# Nanobody substitutions against a bacterial PIN domain-containing protein

The target is a bacterial PIN domain-containing protein.

Target sequence: MIYLDTHIVVWLYSGDIGRLSNLSIALINEHDLFVSPIVILELQYLYEIKRITKKASDVIADLSNRIGLEVCNKDFINIITKATNLKWTRDPFDRIIVSNAALGGDVLVTKDQAMLNNYNNSKW

Starting nanobody sequence: QLQLVESGGGLVQAGGSMRLSCAASGTTGPVFKGWHRQAPGKQRELVAKILKGVAQYDDSVKGRFTISRDNTKNTVYLQMNSLKVEDTAVYYCAAIDKDDMDTLYWGQGTQVTVSS

Predicted structure:
């Protein structure tokens, strides 16, 4: 299984797959795809500030149907506890997204340079 | 080594339909990227990309062409409807091998000729 950050989800939803690296394409093609539940909240936030045109529920349902995207069911208290110890970023979305993947040492696909520099299983 | 073989091209009247196939062999891990085409005297251009169930199309073919794949056959398809004379080209599929992601592999191409 691999985890996607919010930007990757947006690009997959919009069909902007030309932005993806070859490594990202290979990983997405070969593995079951997961997101932290916090990605749902970030998508809804982006919708509310008009950065995307569809609600989070529509995005998740569509990608679940088209590419088998699943929302992670890991224990949320454990994810949050790990996030409180993650000090290299102040962004609460990023702290939770990384901590969610890191709880099991899972791969996180992201272009975010801070994640790539600070989480060894982040990939681009 | 990854090998790609296109088939299904030929001569078709304008307004007609045609389906191209691209079969991958020689590896256990082909990652299809999509279809390109090259008209006489022109540069090779993107037609369609695919990643799982996500597709992206060049504006010139949007609504007329559909890319799809069959994972059980290691095959990617291009369904072409409402064909126009300007769709005349050699069509190539492209893929990478998961074990050699720096190398883009191309098939030999299949000729599509649309007559008016």
């Amino acid at each position: 299984m691999i985890y996607l950050d919010t930007h990757i989800v947006v690009w997959l939803y919009s069909g902007d797959i030309g932005r993806l690296s070859n490594l990202s394409i290979a990983l997405i093609n070969e593995h079951d795809l997961f997101v932290s539940p916090i990605v749902i909240l970030e998508l809804q936030y982006l919708y509310e500030i008009k950065r995307i045109t569809k609600k989070a529920s529509d995005v998740i349902a569509d990608l679940s149907n088209r590419i088998g995207l699943e929302v992670c069911n890991k224990d949320f208290i454990n994810i949050i506890t790990k996030a409180t110890n993650l000090k290299w970023t102040r962004d609460p979305f990023d702290r939770i997204i990384v901590s969610n993947a890191a709880l099991g040492g899972d791969v996180l696909v992201t272009k975010d340079q801070a994640m790539l520099n600070n989480y060894n299983n982040s990939k681009w | 080594q990854l090998q790609l073989v296109e088939s299904g091209g030929g001569l078709v009247q304008a307004g007609g339909s045609m389906r191209l196939s691209c079969a991958a062999s020689g590896t256990t891990g082909p990652v299809f990227k999509g279809w390109h085409r090259q008209a006489p005297g022109k540069q090779r251009e993107l037609v369609a990309k695919i990643l799982k169930g996500v597709a992206q199309y060049d504006d010139s073919v949007k609504g007329r062409f559909t890319i799809s794949r069959d994972n059980t056959k290691n095959t990617v398809y291009l369904q072409m409807n409402s064909l126009k004379v300007e769709d005349t080209a050699v069509y190539y599929c492209a893929a990478i091998d998961k074990d050699d992601m720096d190398t883009l592999y191309w098939g030999q191409g299949t000729q599509v000729t649309v007559s008016s």

All structures and binding effects described here are predicted by computation, and none has been measured.

## 1. Leucine 51 to isoleucine

In the binder's CDR2, Leu51 rests against target Ile17, Ile25, Ile28 and Asn29. What happens when its isomer takes its place?

Prediction: The mutant is far inferior by the score, so the starting design remains the baseline. No reliable binding pose emerges. Isoleucine branches closer to the backbone, which may fit this largely hydrophobic patch poorly.

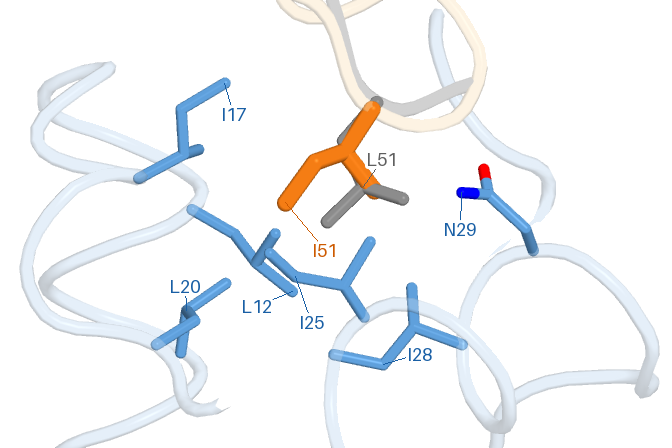
Leucine 51 to isoleucine, with the old side chain gray, the new one orange, and target residues including Ile17, Ile25 and Ile28 blue. The close-ups each come from a single predicted structure, whose polar contacts are dashed; the text follows the consensus of the predictions, so the two can differ.

## 2. Valine 31 to histidine

Val31 in CDR1 touches target Ile25, Ala26 and Asn29. How does a larger, polar ring fare here?

Prediction: Modelled binding is about the same, and the baseline stays. His31 touches target Ala26, Asn29 and Glu30, with a hydrogen bond to Glu30. Target Asn29 gains a hydrogen bond to the backbone of binder Lys52 but loses contact with binder Leu51, so gains and losses may cancel.

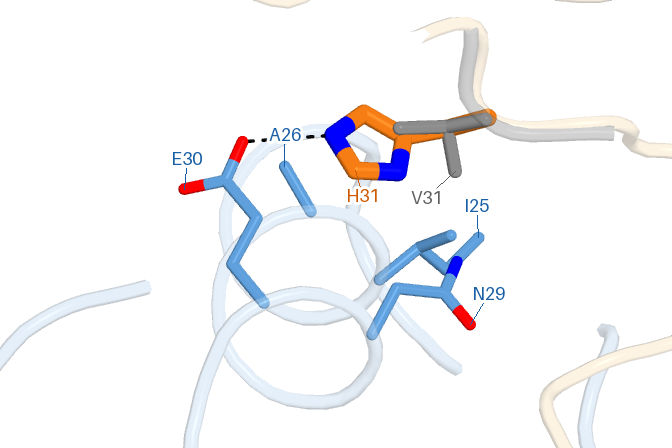
Valine 31 to histidine, beside target Ile25, Ala26, Asn29 and Glu30.

## 3. Valine 31 to alanine

What if the same valine, lying against target Ile25, Ala26 and Asn29, shrinks to alanine?

Prediction: The mutant is about level by the score and is not kept. Ala31 still reaches target Ala26 and Asn29. The backbone of binder Pro30 gains a hydrogen bond to target Asn29, while that of binder Met101 loses its bond to target Asn22. Position 31 appears tolerant of size.

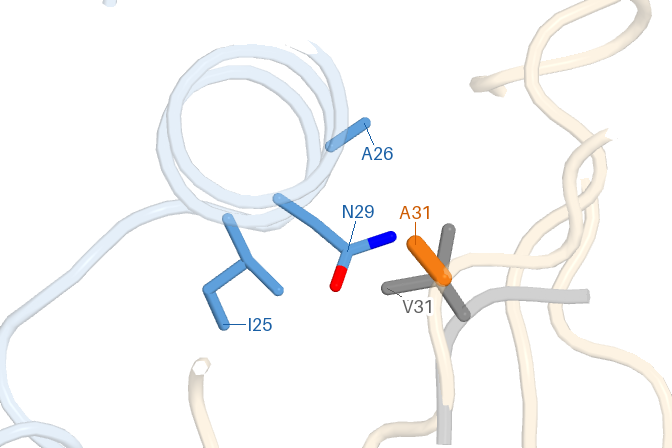
Valine 31 to alanine, beside target Ile25, Ala26 and Asn29.

## 4. Glycine 53 to tyrosine

Gly53 in CDR2 only grazes target Arg66 and Ile67. What does an aromatic side chain do here?

Prediction: The substitution is predicted to destabilize the complex greatly and is dropped. The binder cannot be placed with confidence. The loop may need glycine's small size or backbone freedom.

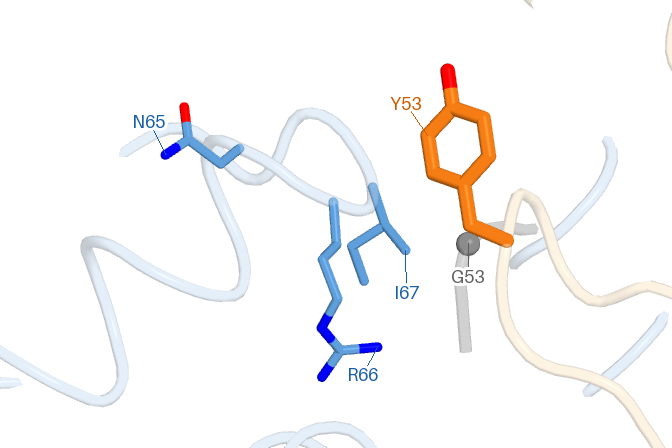
Glycine 53 to tyrosine, near target Asn65, Arg66 and Ile67.

## 5. Leucine 104 to aspartate

Leu104 in CDR3 makes no consistent contact with the target. Does an acidic residue change anything?

Prediction: Aspartate is predicted to improve binding, and this mutant becomes the baseline. Asp104 forms a hydrogen bond with target Asn22. A carboxylate can accept a bond from asparagine's amide, as leucine's side chain cannot, which probably explains the gain.

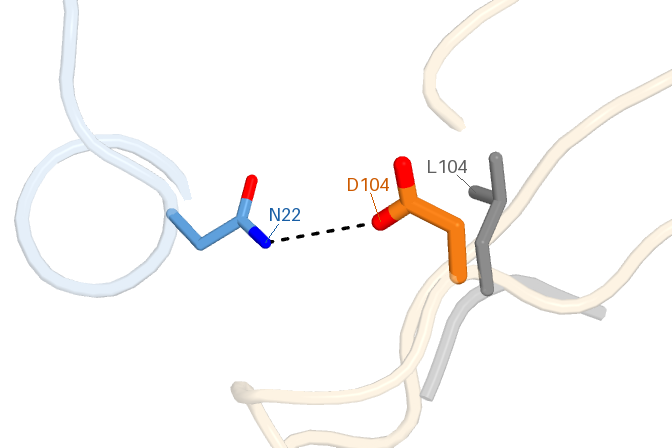
Leucine 104 to aspartate, with target Asn22.

## 6. Isoleucine 96 to threonine

Ile96 in CDR3 lies against target Asn22. How does a smaller, polar side chain compare?

Prediction: Threonine is inferior by the score, so isoleucine stays. Thr96 has no lasting target contact, and binder Asp104 loses its hydrogen bond to target Asn22, although binder Gln56 gains one to the backbone of target Ile17. Isoleucine's bulk may hold the asparagine in position for bonding.

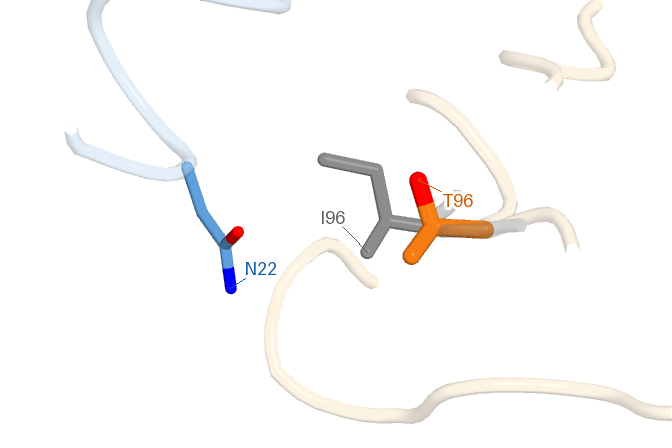
Isoleucine 96 to threonine, with target Asn22.

## 7. Lysine 52 to valine

Lys52 in CDR2 hydrogen-bonds to the target backbone at Ile28 and His31 and touches target Ile28, Asn29 and Ile67. What follows from putting valine here?

Prediction: The substitution is predicted to impair binding severely and is not kept. Val52 retains only the contact with target Ile67. Lysine's long, amine-tipped chain likely suits the backbone carbonyls near the end of the target helix, to which valine's side chain cannot donate hydrogen bonds.

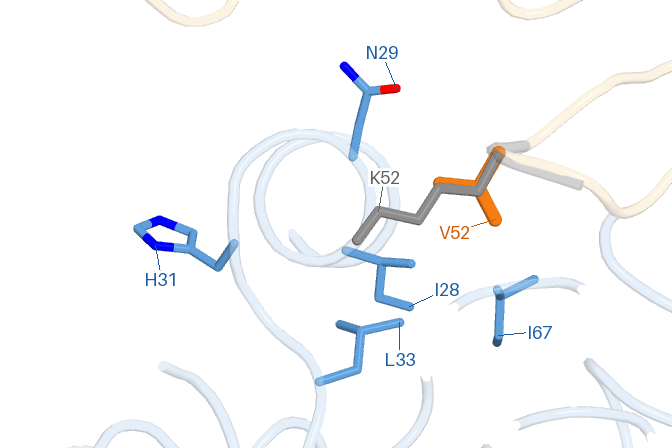
Lysine 52 to valine, near target Ile28, Asn29, His31 and Ile67.

## 8. Alanine 55 to tyrosine

Ala55 in CDR2 brushes target Gly15. How does a much larger residue fare?

Prediction: Superior by the score, this mutant becomes the baseline, adding Tyr55 to Asp104. The tyrosine still only brushes target Gly15. Binder Val54 gains contact with target Leu12, while binder Val31 and Lys52 lose packing against target Ala26 and Ile28, respectively. These shifts do not clearly explain the gain.

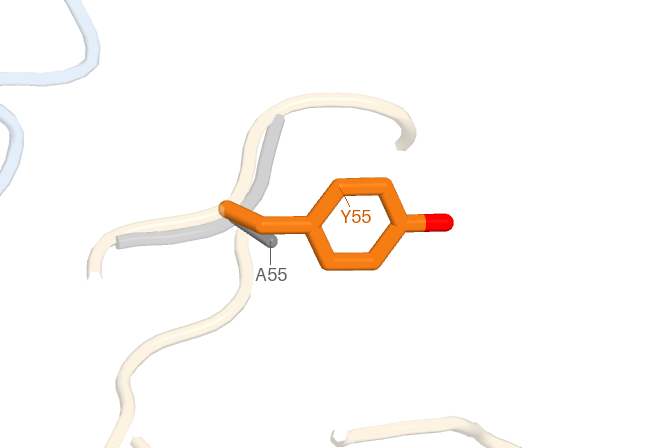
Alanine 55 to tyrosine, with no target residue near enough to draw.

## 9. Methionine 101 to threonine

Met101 in CDR3 touches target Asn22, Leu23 and Ala26, and its backbone hydrogen-bonds to Asn22. What does the shorter threonine do?

Prediction: Threonine is predicted to stabilize the complex greatly and joins the baseline. Thr101 keeps these interactions except the one with target Ala26. Target Ile17 gains packing from binder Leu51 and a hydrogen bond from binder Gln56 to its backbone. A compact, less flexible side chain may let the whole binder settle more closely.

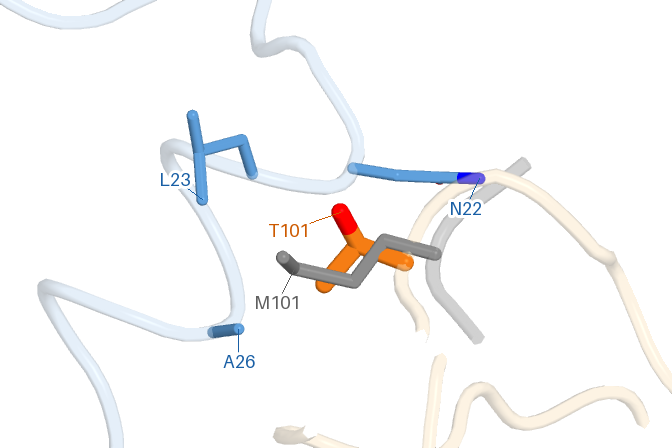
Methionine 101 to threonine, beside target Asn22, Leu23 and Ala26.

## 10. Glycine 53 to leucine

Binder Gly53 lies just within reach of target Arg66 and Ile67. What is the effect of an aliphatic side chain?

Prediction: By the score, leucine is far inferior, and glycine stays. No dependable pose is found. As with tyrosine, crowding or loop strain is a plausible cause.

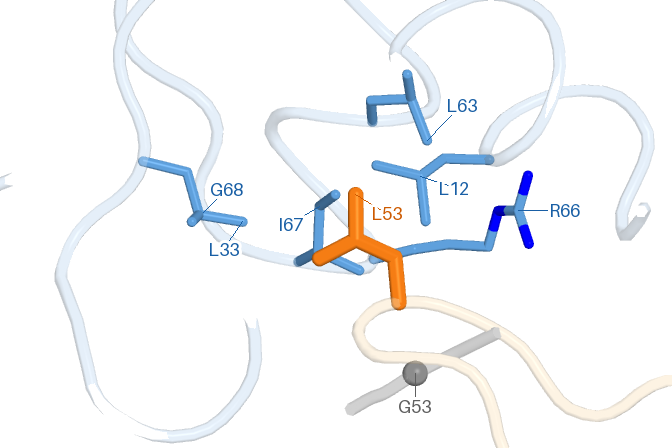
Glycine 53 to leucine, overlaid on the baseline pose near target Leu63, Arg66 and Ile67.

## 11. Lysine 98 to valine

Lys98 in CDR3 rests against target Glu30. How does a short hydrophobic residue compare?

Prediction: Valine is predicted to impair binding, leaving the baseline unchanged. Val98 still touches target Glu30, so the cost probably comes from removing a positive charge beside that acidic residue.

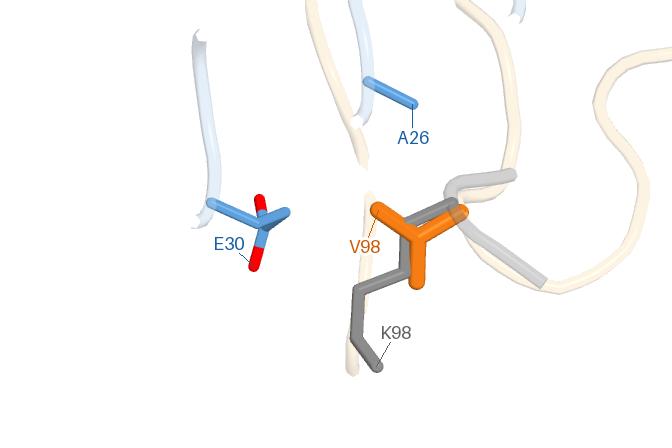
Lysine 98 to valine, near target Ala26 and Glu30.

## 12. Lysine 98 to isoleucine

What if isoleucine instead replaces binder Lys98 against target Glu30?

Prediction: This mutant is far inferior by the score and is dropped. Ile98 touches target Ala26 and Glu30, and the backbone of binder Gly53 gains a hydrogen bond to target Arg66. However, target Ile17 loses its packing with binder Leu51 and its bond with binder Gln56. A shifted fit may compound the lost charge.

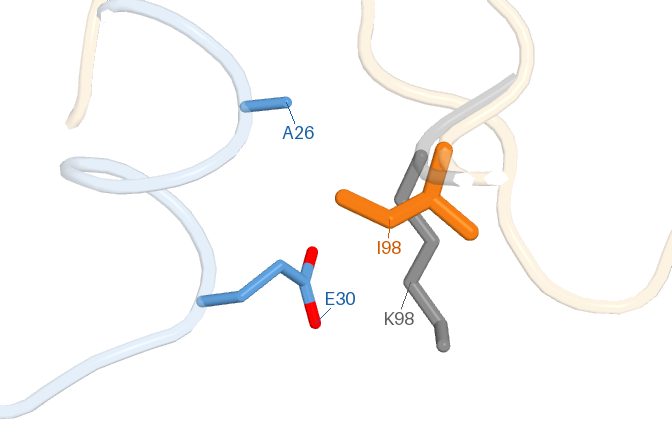
Lysine 98 to isoleucine, near target Ala26 and Glu30.

## 13. Leucine 51 to isoleucine

Binder Leu51 contacts target Ile17, Ile25, Ile28 and Asn29. How does isoleucine fare now that the baseline carries Tyr55, Thr101 and Asp104?

Prediction: It is again predicted to impair binding greatly, and leucine stays. This time a pose emerges, with Ile51 against target Ile17, Leu20, Ile25 and Ile28. Binder positions 51 and 52 both lose packing against target Asn29, and binder Gln56 loses its bond to target Ile17. Shape seems to matter as well as hydrophobicity.

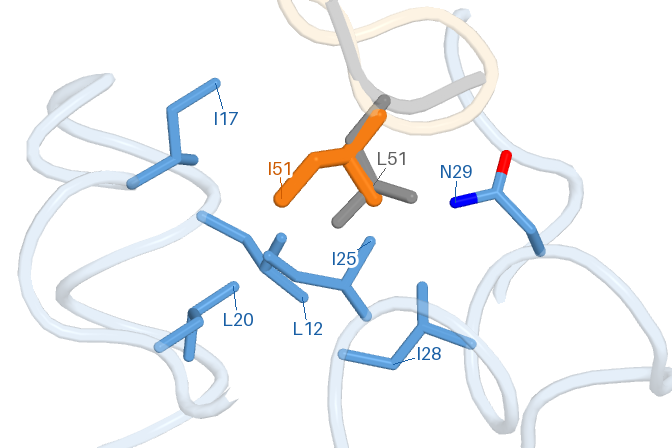
Leucine 51 to isoleucine, among target Ile17, Leu20, Ile25, Ile28 and Asn29.

## 14. Leucine 51 to histidine

What happens when histidine takes the place of binder Leu51 among target Ile17, Ile25, Ile28 and Asn29?

Prediction: Histidine is predicted to destabilize the complex severely and is not adopted. The binder's placement becomes uncertain. A flat, polar ring is probably a poor match for the aliphatic side chains here.

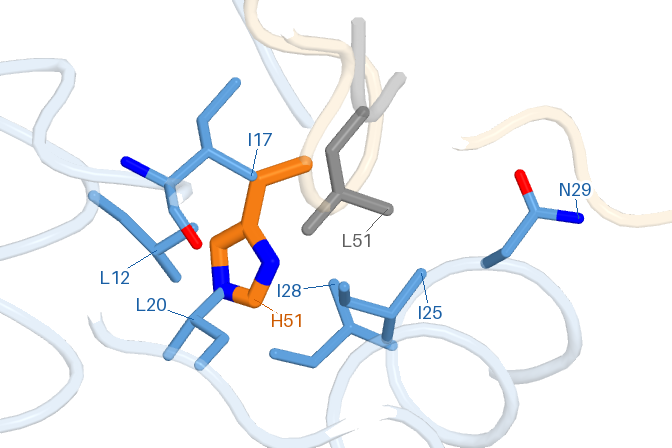
Leucine 51 to histidine, overlaid on the baseline pose among target Ile17, Ile25 and Ile28.

## 15. Glycine 53 to tyrosine

Binder Gly53 still skims target Arg66 and Ile67. What does tyrosine do in the present baseline?

Prediction: The mutant is far inferior by the score, so glycine remains. Tyr53 finds no consistent target contact. Binder Val54 moves from target Ile17 to Arg66, and binder Lys49 and Leu51 lose target Gly18 and Asn29, respectively. The ring appears to displace CDR2.

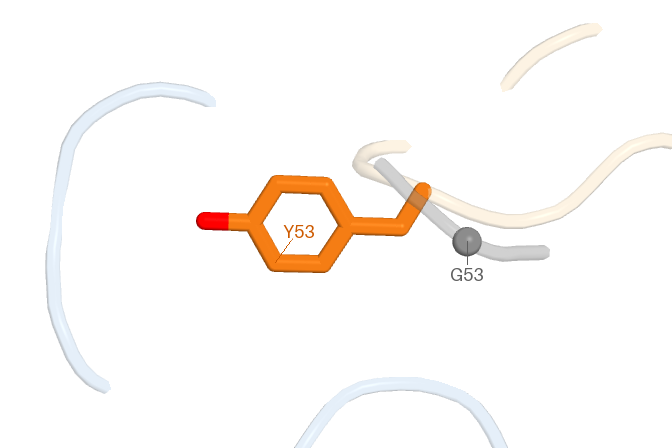
Glycine 53 to tyrosine, with the baseline binder overlaid on the mutant's pose and no target residue near enough to draw.

## 16. Tyrosine 55 to threonine

Binder Tyr55 makes only glancing contact with target Gly15 and Ile17. How does threonine compare?

Prediction: Computed binding is essentially unchanged, and the baseline keeps tyrosine. Thr55 grazes the same residues, suggesting that the earlier gain over alanine does not require an aromatic ring.

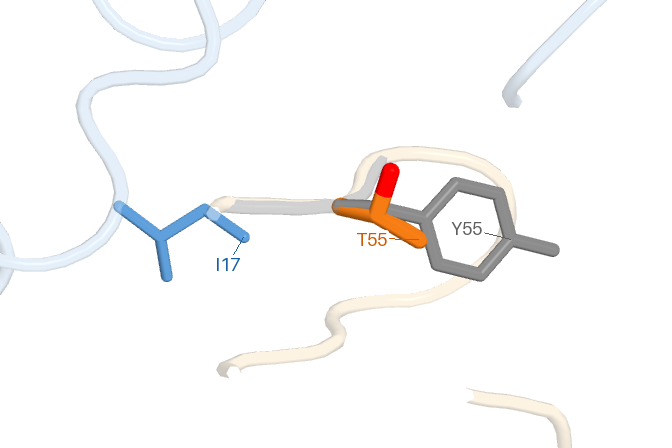
Tyrosine 55 to threonine, near target Ile17.

## 17. Leucine 51 to glycine

What follows from removing the side chain that binder Leu51 sets against target Ile17, Ile25, Ile28 and Asn29?

Prediction: Glycine is predicted to impair binding greatly, and the baseline stands. No trustworthy pose results, probably because the target's hydrophobic patch is left unfilled.

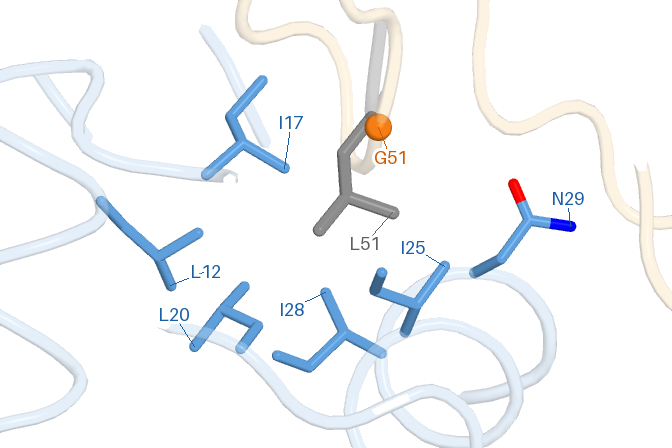
Leucine 51 to glycine, overlaid on the baseline pose among target Ile17, Ile25 and Ile28.

## What this target wants from a binder

The best design combines leucine 104 to aspartate, alanine 55 to tyrosine and methionine 101 to threonine. It is far superior to the start by the score, and its interface is predicted with confidence.

Final sequence: QLQLVESGGGLVQAGGSMRLSCAASGTTGPVFKGWHRQAPGKQRELVAKILKGVYQYDDSVKGRFTISRDNTKNTVYLQMNSLKVEDTAVYYCAAIDKDDTDTDYWGQGTQVTVSS

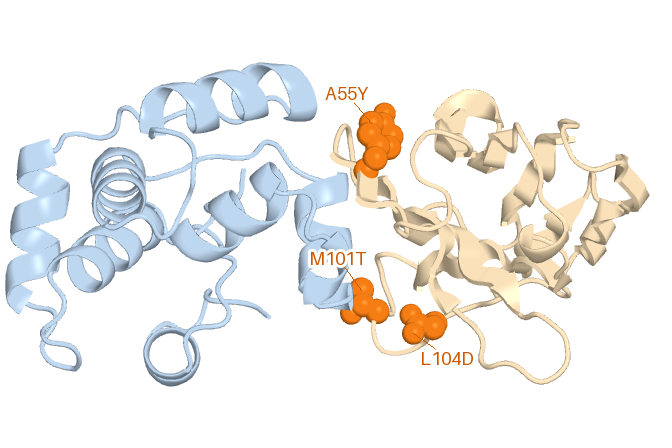
The whole final complex, with the target pale blue, the binder pale orange and side chains that differ from the start as orange spheres.

In CDR2, the predictions favor leucine at 51 against target Ile17, Ile25 and Ile28, lysine at 52 to bond with the target backbone, and glycine at 53. They strongly disfavor isoleucine, histidine or glycine at 51, valine at 52, and bulky residues at 53.

In CDR3, they favor surrounding target Asn22 with hydrophobic Ile96, compact Thr101 and hydrogen-bonding Asp104, while keeping positively charged Lys98 beside target Glu30. They argue against threonine at 96 and against valine or isoleucine at 98.

Binder positions 31 and 55 appear more forgiving. Valine, histidine and alanine fare alike at 31, while at 55 the predictions favor tyrosine over alanine, with threonine doing about as well as tyrosine.